Client: The target is the KH domain of the RNA-binding protein KhpB from Streptococcus pneumoniae: EQVATEVMAYVQTIIDDMDVEATLSNDYNRRSINLQIDTNEPGRIIGYHGKVLKALQLLAQNYLYNRYSRTFYVTINV
The starting binder is a nanobody: QVQLVESGGGLVQAGGSLRLSCGASGTSFKVVLMGWYRQASGKQRELVASIIFSGYTKYADSVKGRFTISRDNAKNTVYLQMNSLKPEDTAVYYCKAIYPERGRLYHYWGQGTQVTVSS

Predicted starting complex, target first:
């Protein structure tokens, strides 16, 4: 619960830095965390050939790895 | 309902310092992200600095090295120490707070506080 909220807050900081208005929500099951990004500008989060979303996914996973090692996995959807 | 109260704005000479404060009240939930935005006259609102409850921070390039964001999690209060102020820092500064409810983030804004830097 707290871990899901923490990574969700981290991703929100990145989205805010991109100047994109978005609402985030999560669900989780044990070690799997799913983040949902709701925005009127999904193309800005996805990027060309999905490159922005892939980078966001990697940043979120690396955040979890650095703080909790290999314990948790995150998937980001738009 | 969540309310944000900013303080610490004012008029200061270039090179001076100000410290902004923002307290969040009206919530029993932990505020997970707090930050400062600013809007100069005729410009879009821009992110200045943000901090999450774990201590991770972000800064706009234009303020890096001069501004420091910090928070007191027990008081749901965020601070922005602004040093080496320049006339281009003149703007209305807005506090932002984000808290989770049932796995969803909710965003709240303060009313703003004016910072004016004279040359």
């Amino acid at each position: 619960e707290q871990v899901a909220t923490e990574v969700m807050a981290y991703v929100q900081t990145i989205i805010d830095d991109m100047d994109v208005e978005a609402t985030l929500s999560n669900d989780y099951n044990r070690r799997s965390i799913n983040l949902q990004i709701d925005t009127n500008e999904p193309g800005r989060i996805i990027g060309y050939h999905g490159k922005v979303l892939k980078a966001l996914q990697l940043l979120a996973q690396n955040y979890l790895y650095n703080r909790y090692s290999r314990t948790f996995y995150v998937t980001i959807n738009v | 309902q969540v309310q944000l109260v900013e303080s610490g704005g004012g008029l200061v000479q270039a090179g001076g310092s100000l410290r902004l404060s923002c307290g969040a009240s009206g919530t029993s939930f932990k505020v997970v992200l707090m930050g400062w935005y600013r809007q100069a006259s005729g410009k879009q609102r821009e992110l200045v600095a943000s901090i999450i409850f774990s201590g991770y921070t972000k800064y706009a390039d234009s303020v890096k090295g001069r501004f420091t964001i910090s928070r007191d999690n027990a008081k749901n209060t965020v601070y922005l120490q602004m040093n080496s102020l320049k006339p281009e820092d003149t703007a209305v500064y807005y506090c932002k707070a984000i808290y989770p409810e049932r796995g969803r983030l909710y965003h709240y804004w303060g009313q703003g506080t004016q910072v004016t830097v004279s040359s």
Which part of the target does it sit on?

Consultant: It covers helical residues from Q2 to D17, plus Y63, and the edge strand T23 to N26. The binder's CDR2 lies over the helices: I52 and Y56 meet the target's Y10, S54 meets E6 and Y63, and K58 pairs with D17. CDR3 follows the strand, with L105 packed on M8, Q12 and L24, and G103 hydrogen-bonded to N26 through its backbone. Numbering runs sequentially along each chain. All of this is computed: the structures and the effects on binding come from a model, and no assay stands behind them.

Client: The first candidate carries S54T in CDR2 and G103R in CDR3. S54 touches E6 and Y63, while G103 has no side chain to offer. How does the pair do?

Consultant: It is superior by the score, so both mutations are carried forward. T54 still packs on E6 but loses the hydrogen bond to Y63. R103 keeps the backbone bonds to N26, and its new side chain reaches N26 and Y28 and forms a salt bridge with D27. The likely reason is that a positive charge now faces an acidic residue, though the pair can't be split here. H107 also picks up T23, while I52 and F53 each lose a contact.

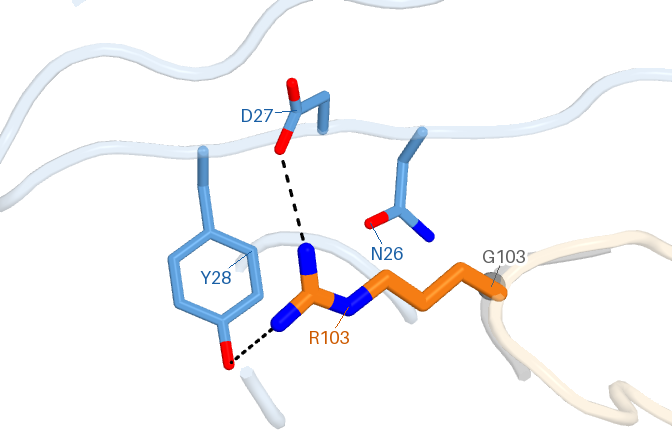
Close-up of G103R near the target's N26, D27 and Y28, with the old side chain in gray, the new one in orange and the target residues in blue. Each close-up shows one of several predicted models, with close polar atoms joined by dashes; the text follows the consensus of the predictions, so the two can differ.

Client: Next is L105F, in the CDR3 stretch beside the strand. L105 packs on M8, Q12 and L24, and its backbone bonds to T23 and L24. Does a larger, aromatic side chain suit that spot?

Consultant: Predicted binding is weaker, and the incumbent stays. F105 still packs on M8 and Q12, but it swaps L24 for T5 and A9, and the backbone bond to T23 disappears. H107 loses T23 as well. Perhaps the bulkier ring doesn't fit the space leucine fills.

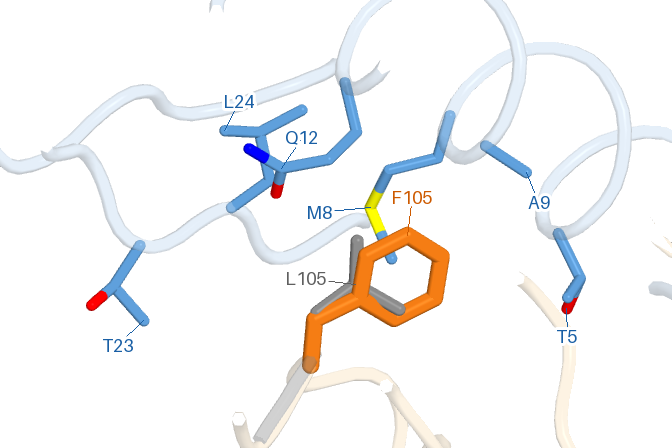
Close-up of L105F near the target's T5, M8, A9, Q12, T23 and L24.

Client: Then a CDR2 pair, F53V with T54S. F53 and T54 both pack on the target's E6. What happens when both get smaller?

Consultant: The candidate is predicted to be harmful, so F53 and T54 remain. V53 has no lasting contact with the target, whereas S54 recovers the hydrogen bond to Y63. H107 again lets go of T23. Losing the large aromatic surface at 53 may be what costs most, but the two mutations were not separated.

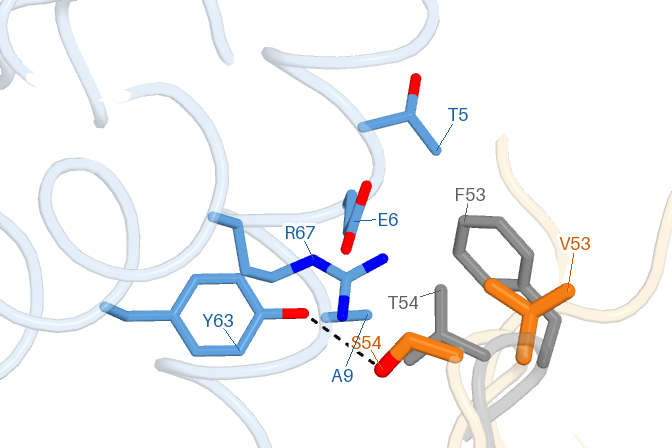
Close-up of F53V and T54S near the target's T5, E6, A9, Y63 and R67.

Client: Now R104A together with L105A in CDR3. R104 packs on S25 and pairs with D38, and L105 has the contacts you described. Can the loop do without both side chains?

Consultant: Predicted affinity is much lower, and neither mutation is kept. The model no longer places the binder on this site with any confidence, so there are no new contacts to read. Removing a charged side chain and a greasy one together plausibly strips away too much, though how much each contributes is unknown.

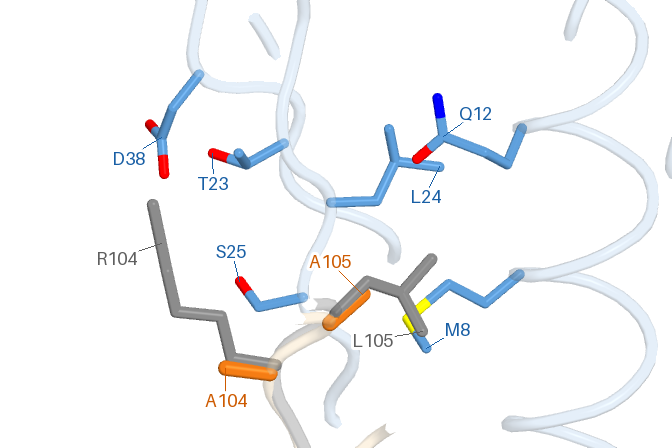
Close-up of R104A and L105A near the target's M8, Q12, T23, L24, S25 and D38.

Client: The next candidate joins F53Y to R103G, which puts glycine back at 103. What does that show?

Consultant: It is inferior by the score, and the incumbent keeps F53 and R103. Y53 packs on E6 just as F53 does. G103 retains its backbone bonds to N26 but gives up the salt bridge with D27 and everything the side chain did at Y28. The lost charge pairing is a reasonable suspect, although this candidate alone can't clear F53Y.

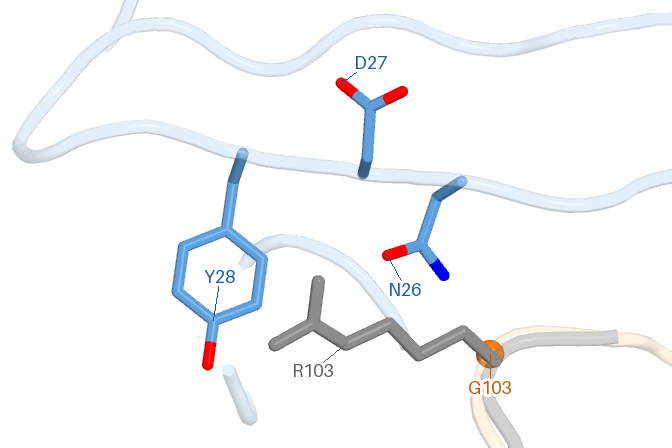
Close-up of R103G near the target's N26, D27 and Y28.

Client: What about V32F in CDR1 with R103K in CDR3? V32 packs on A9, and lysine would keep the positive charge at 103.

Consultant: The pair is predicted to be strongly damaging, and it is dropped. Again the model finds no pose it trusts, so the contacts can't say why. The larger ring at 32 and the altered cation at 103 are both possible causes, and nothing here tells them apart.

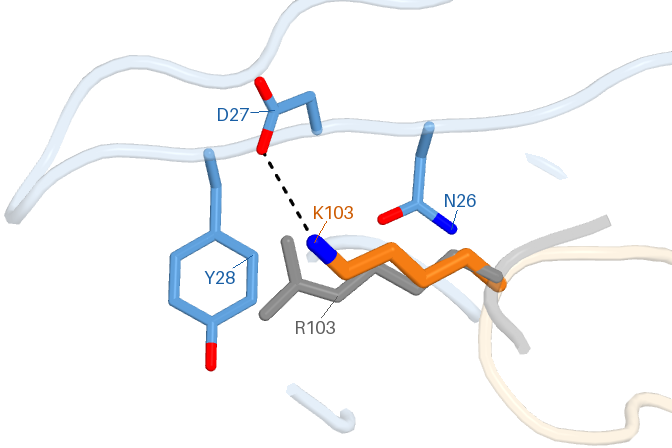
Close-up of R103K near the target's N26, D27 and Y28.

Client: Back to CDR2 with a single mutation, K58R. K58 packs on T13, I14 and D17. Does exchanging one positive side chain for another matter?

Consultant: Yes: predicted binding is stronger, and R58 joins the incumbent. It packs on T13 and D17 and forms a salt bridge with D17, which the lysine was no longer making in the previous incumbent. The framework residue L47 also comes to rest on D17. Arginine's broader charged group may simply hold this acidic residue more steadily.

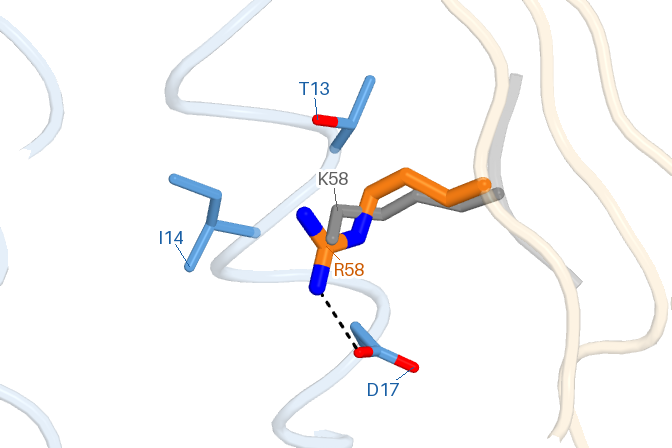
Close-up of K58R near the target's T13, I14 and D17.

Client: Y56I is next, also in CDR2. Y56 packs on the target's Y10. Would a greasy but non-aromatic side chain do the same job?

Consultant: It is predicted to be harmful, so Y56 stays. I56 packs on Y63 instead of Y10, and H107 loses its packing on T23. An aromatic ring probably suits the tyrosine beneath it better than a branched aliphatic chain.

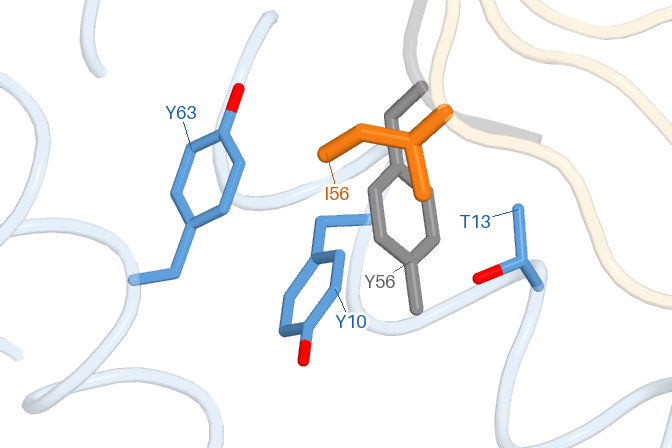
Close-up of Y56I near the target's Y10, T13 and Y63.

Client: Now R58S, at the position that has just changed. What if the charge goes altogether?

Consultant: Predicted affinity is lower, and R58 is retained. S58 has only a marginal contact with D17, with no salt bridge and no packing on T13. Serine is short and uncharged, so it offers little to an acidic residue.

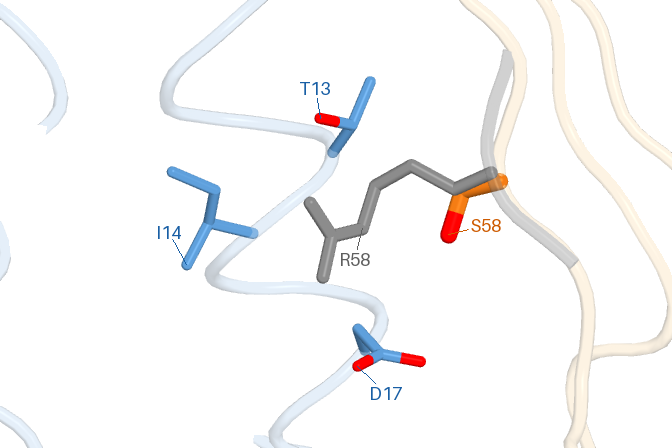
Close-up of R58S near the target's T13, I14 and D17.

Client: The following candidate pairs S50D in CDR2 with L105M in CDR3. S50 only grazes T13, and L105 is central. Is this combination workable?

Consultant: By the score it is far inferior, and the incumbent is unchanged. No confident placement on the site survives. One possible reason is that D50 brings a negative charge near the target's acidic D16 and D17, but L105M came with it and could share the blame.

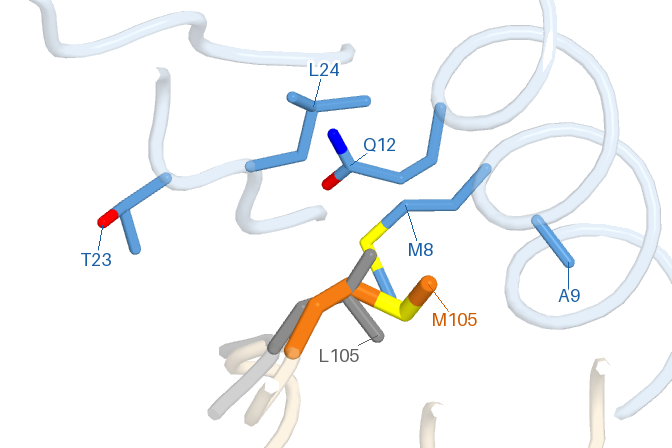
Close-up of L105M near the target's M8, A9, Q12, T23 and L24.

Client: L105S then tests position 105 alone, with a small polar side chain. How does it fare?

Consultant: Predicted binding is weaker, so L105 is kept. S105 holds the backbone pairing with L24 and even adds a side-chain hydrogen bond to L24's backbone, but packing on M8 and Q12 is gone, as is the backbone bond to T23. Nearby, V32, F53 and R104 gain contacts while H107 loses T23. The extra polar bond seems not to repay the lost greasy surface.

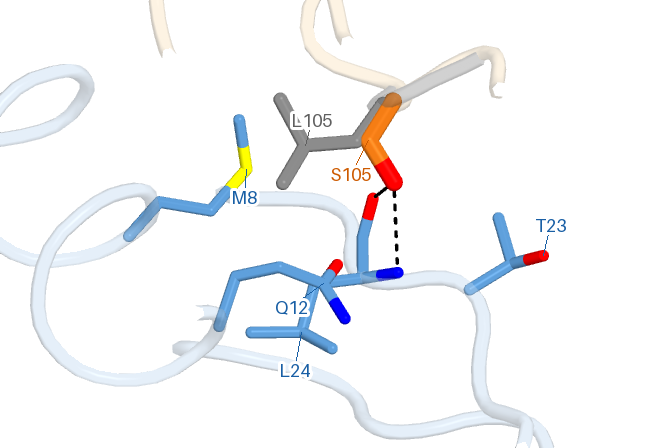
Close-up of L105S near the target's M8, Q12, T23 and L24.

Client: Further back in CDR3, P100 scarcely meets T5. What does P100Y do?

Consultant: The mutation is predicted to be advantageous, and Y100 is carried forward. It packs on T5 and M8 and hydrogen-bonds to E1 and N26, where proline did almost nothing. V32 also packs on T5 now. A large side chain that is both aromatic and polar can plausibly use this mixed surface.

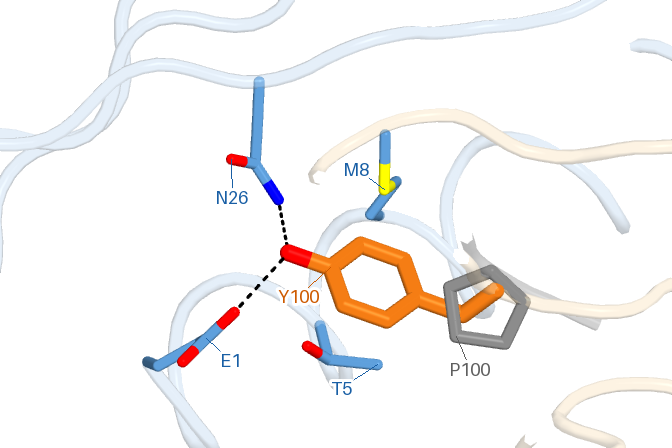
Close-up of P100Y near the target's E1, T5, M8 and N26.

Client: Would a smaller polar ring serve as well there? The candidate is Y100H.

Consultant: It is inferior by the score, and Y100 remains. H100 still packs on T5 and M8 and bonds to T5, but the hydrogen bonds to E1 and N26 are lost. The smaller ring probably can't cover as much as tyrosine does.

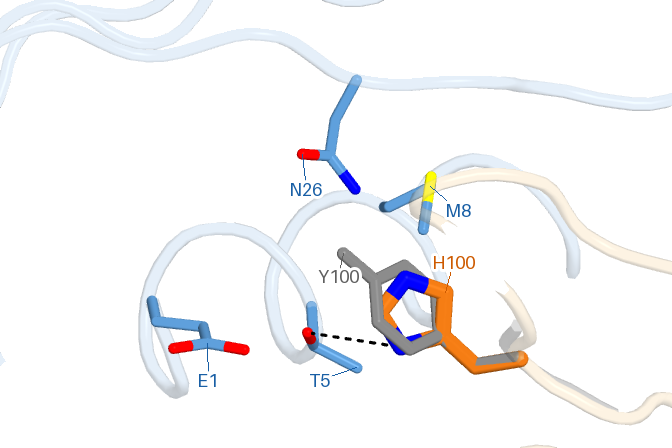
Close-up of Y100H near the target's E1, T5, M8 and N26.

Client: Y56F returns to the CDR2 tyrosine and removes only its hydroxyl. Does that register?

Consultant: Hardly: it is predicted to be harmless, about level with the incumbent, which stays as it is. F56 packs on Y10 just as Y56 does. Beside Y56I, this suggests that the ring matters here and the hydroxyl doesn't.

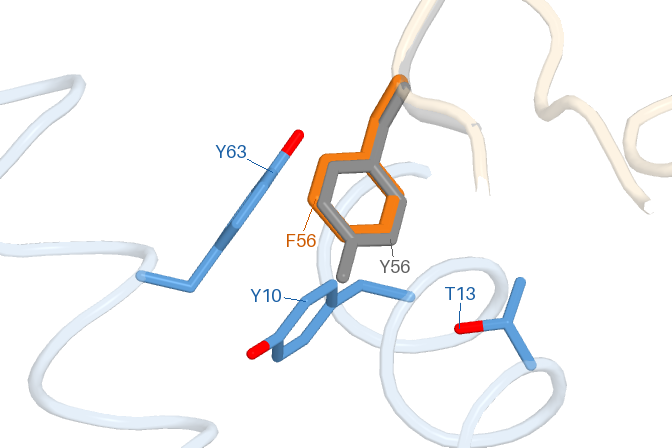
Close-up of Y56F near the target's Y10, T13 and Y63.

Client: Two neighbours in CDR3 change next, I98T and Y99L. I98 packs on Q12, and Y99 has no steady contact. What is the result?

Consultant: Predicted affinity is higher, and both mutations enter the incumbent. The contacts don't really explain it: neither T98 nor L99 holds on to the target, and V32 loses T5. The one gain is a hydrogen bond from H107's side chain to the backbone of A22. Which mutation helps, and how, stays open.

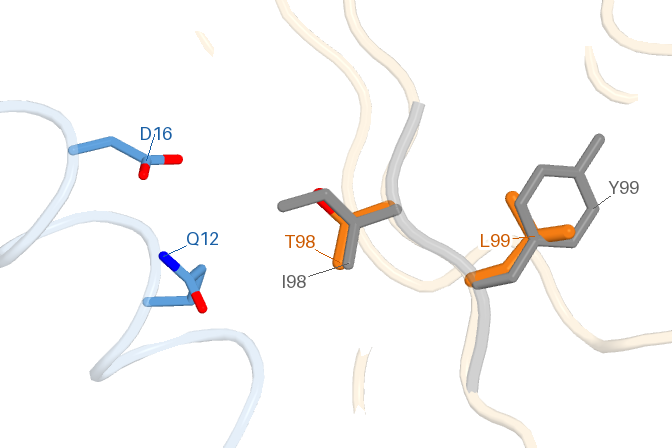
Close-up of I98T and Y99L near the target's Q12 and D16.

Client: F53Y now comes alone. F53 packs on T5 and E6. Does a hydroxyl add anything?

Consultant: Nothing noticeable; the mutation is predicted to be tolerated, and the incumbent keeps F53. Y53 has the same packing plus a hydrogen bond to the backbone of E6, yet the score barely moves. That makes R103G the likelier culprit in the earlier pair, although the background has changed since.

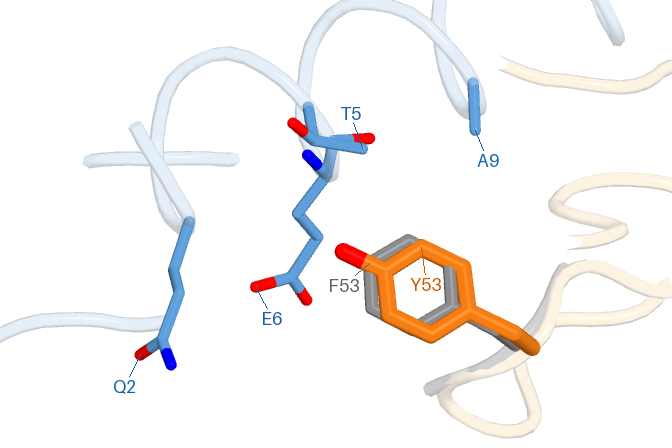
Close-up of F53Y near the target's Q2, T5, E6 and A9.

Client: And R104K, at the residue that packs on S25 and pairs with D38?

Consultant: Predicted binding is about the same, and R104 stays. K104 still packs on S25 but no longer shows the salt bridge with D38. That bridge may therefore contribute little.

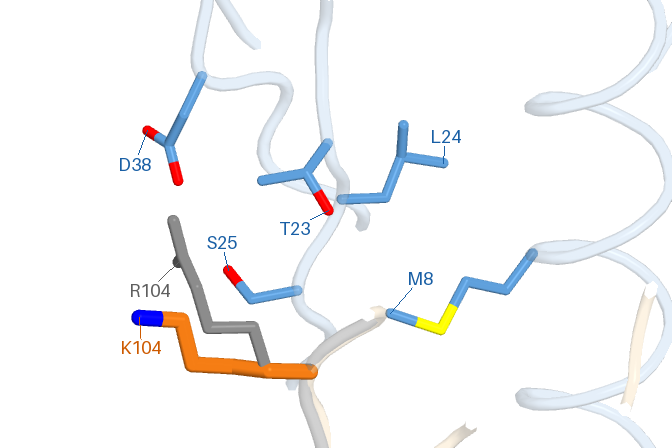
Close-up of R104K near the target's M8, T23, L24, S25 and D38.

Client: Which design is best overall?

Consultant: It is the incumbent carrying S54T, G103R, K58R, P100Y, I98T and Y99L, predicted to be far superior to the start: QVQLVESGGGLVQAGGSLRLSCGASGTSFKVVLMGWYRQASGKQRELVASIIFTGYTRYADSVKGRFTISRDNAKNTVYLQMNSLKPEDTAVYYCKATLYERRRLYHYWGQGTQVTVSS

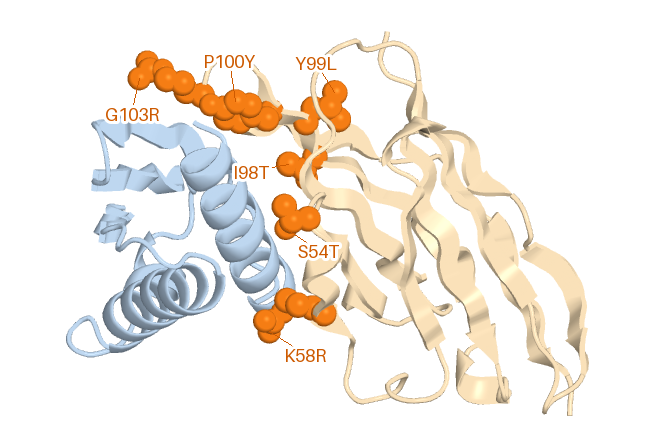
The whole final complex, with the target in pale blue, the binder in pale orange and the side chains that differ from the start as orange spheres.

Client: So what does this target want from a binder?

Consultant: The predictions favor a greasy, leucine-sized side chain at 105, against M8, Q12 and L24; phenylalanine and serine both do worse there. They favor arginine at 58, facing D17, over lysine or serine. At 100, tyrosine outdoes proline and histidine by reaching E1, T5, M8 and N26. Position 56 needs an aromatic ring over Y10, with or without a hydroxyl. Position 53 accepts phenylalanine or tyrosine near E6, while valine looks poor, though it was tried only alongside T54S. Arginine at 103, near D27, looks valuable, but every test of it came with a second mutation. At 104, arginine and lysine are equivalent; alanine was tried only with L105A. What to avoid is shrinking or over-filling position 105, removing the positive charge opposite D17 and, more tentatively, adding negative charge near D16 and D17. The benefit from 98 and 99 is best kept as an observation without a rule.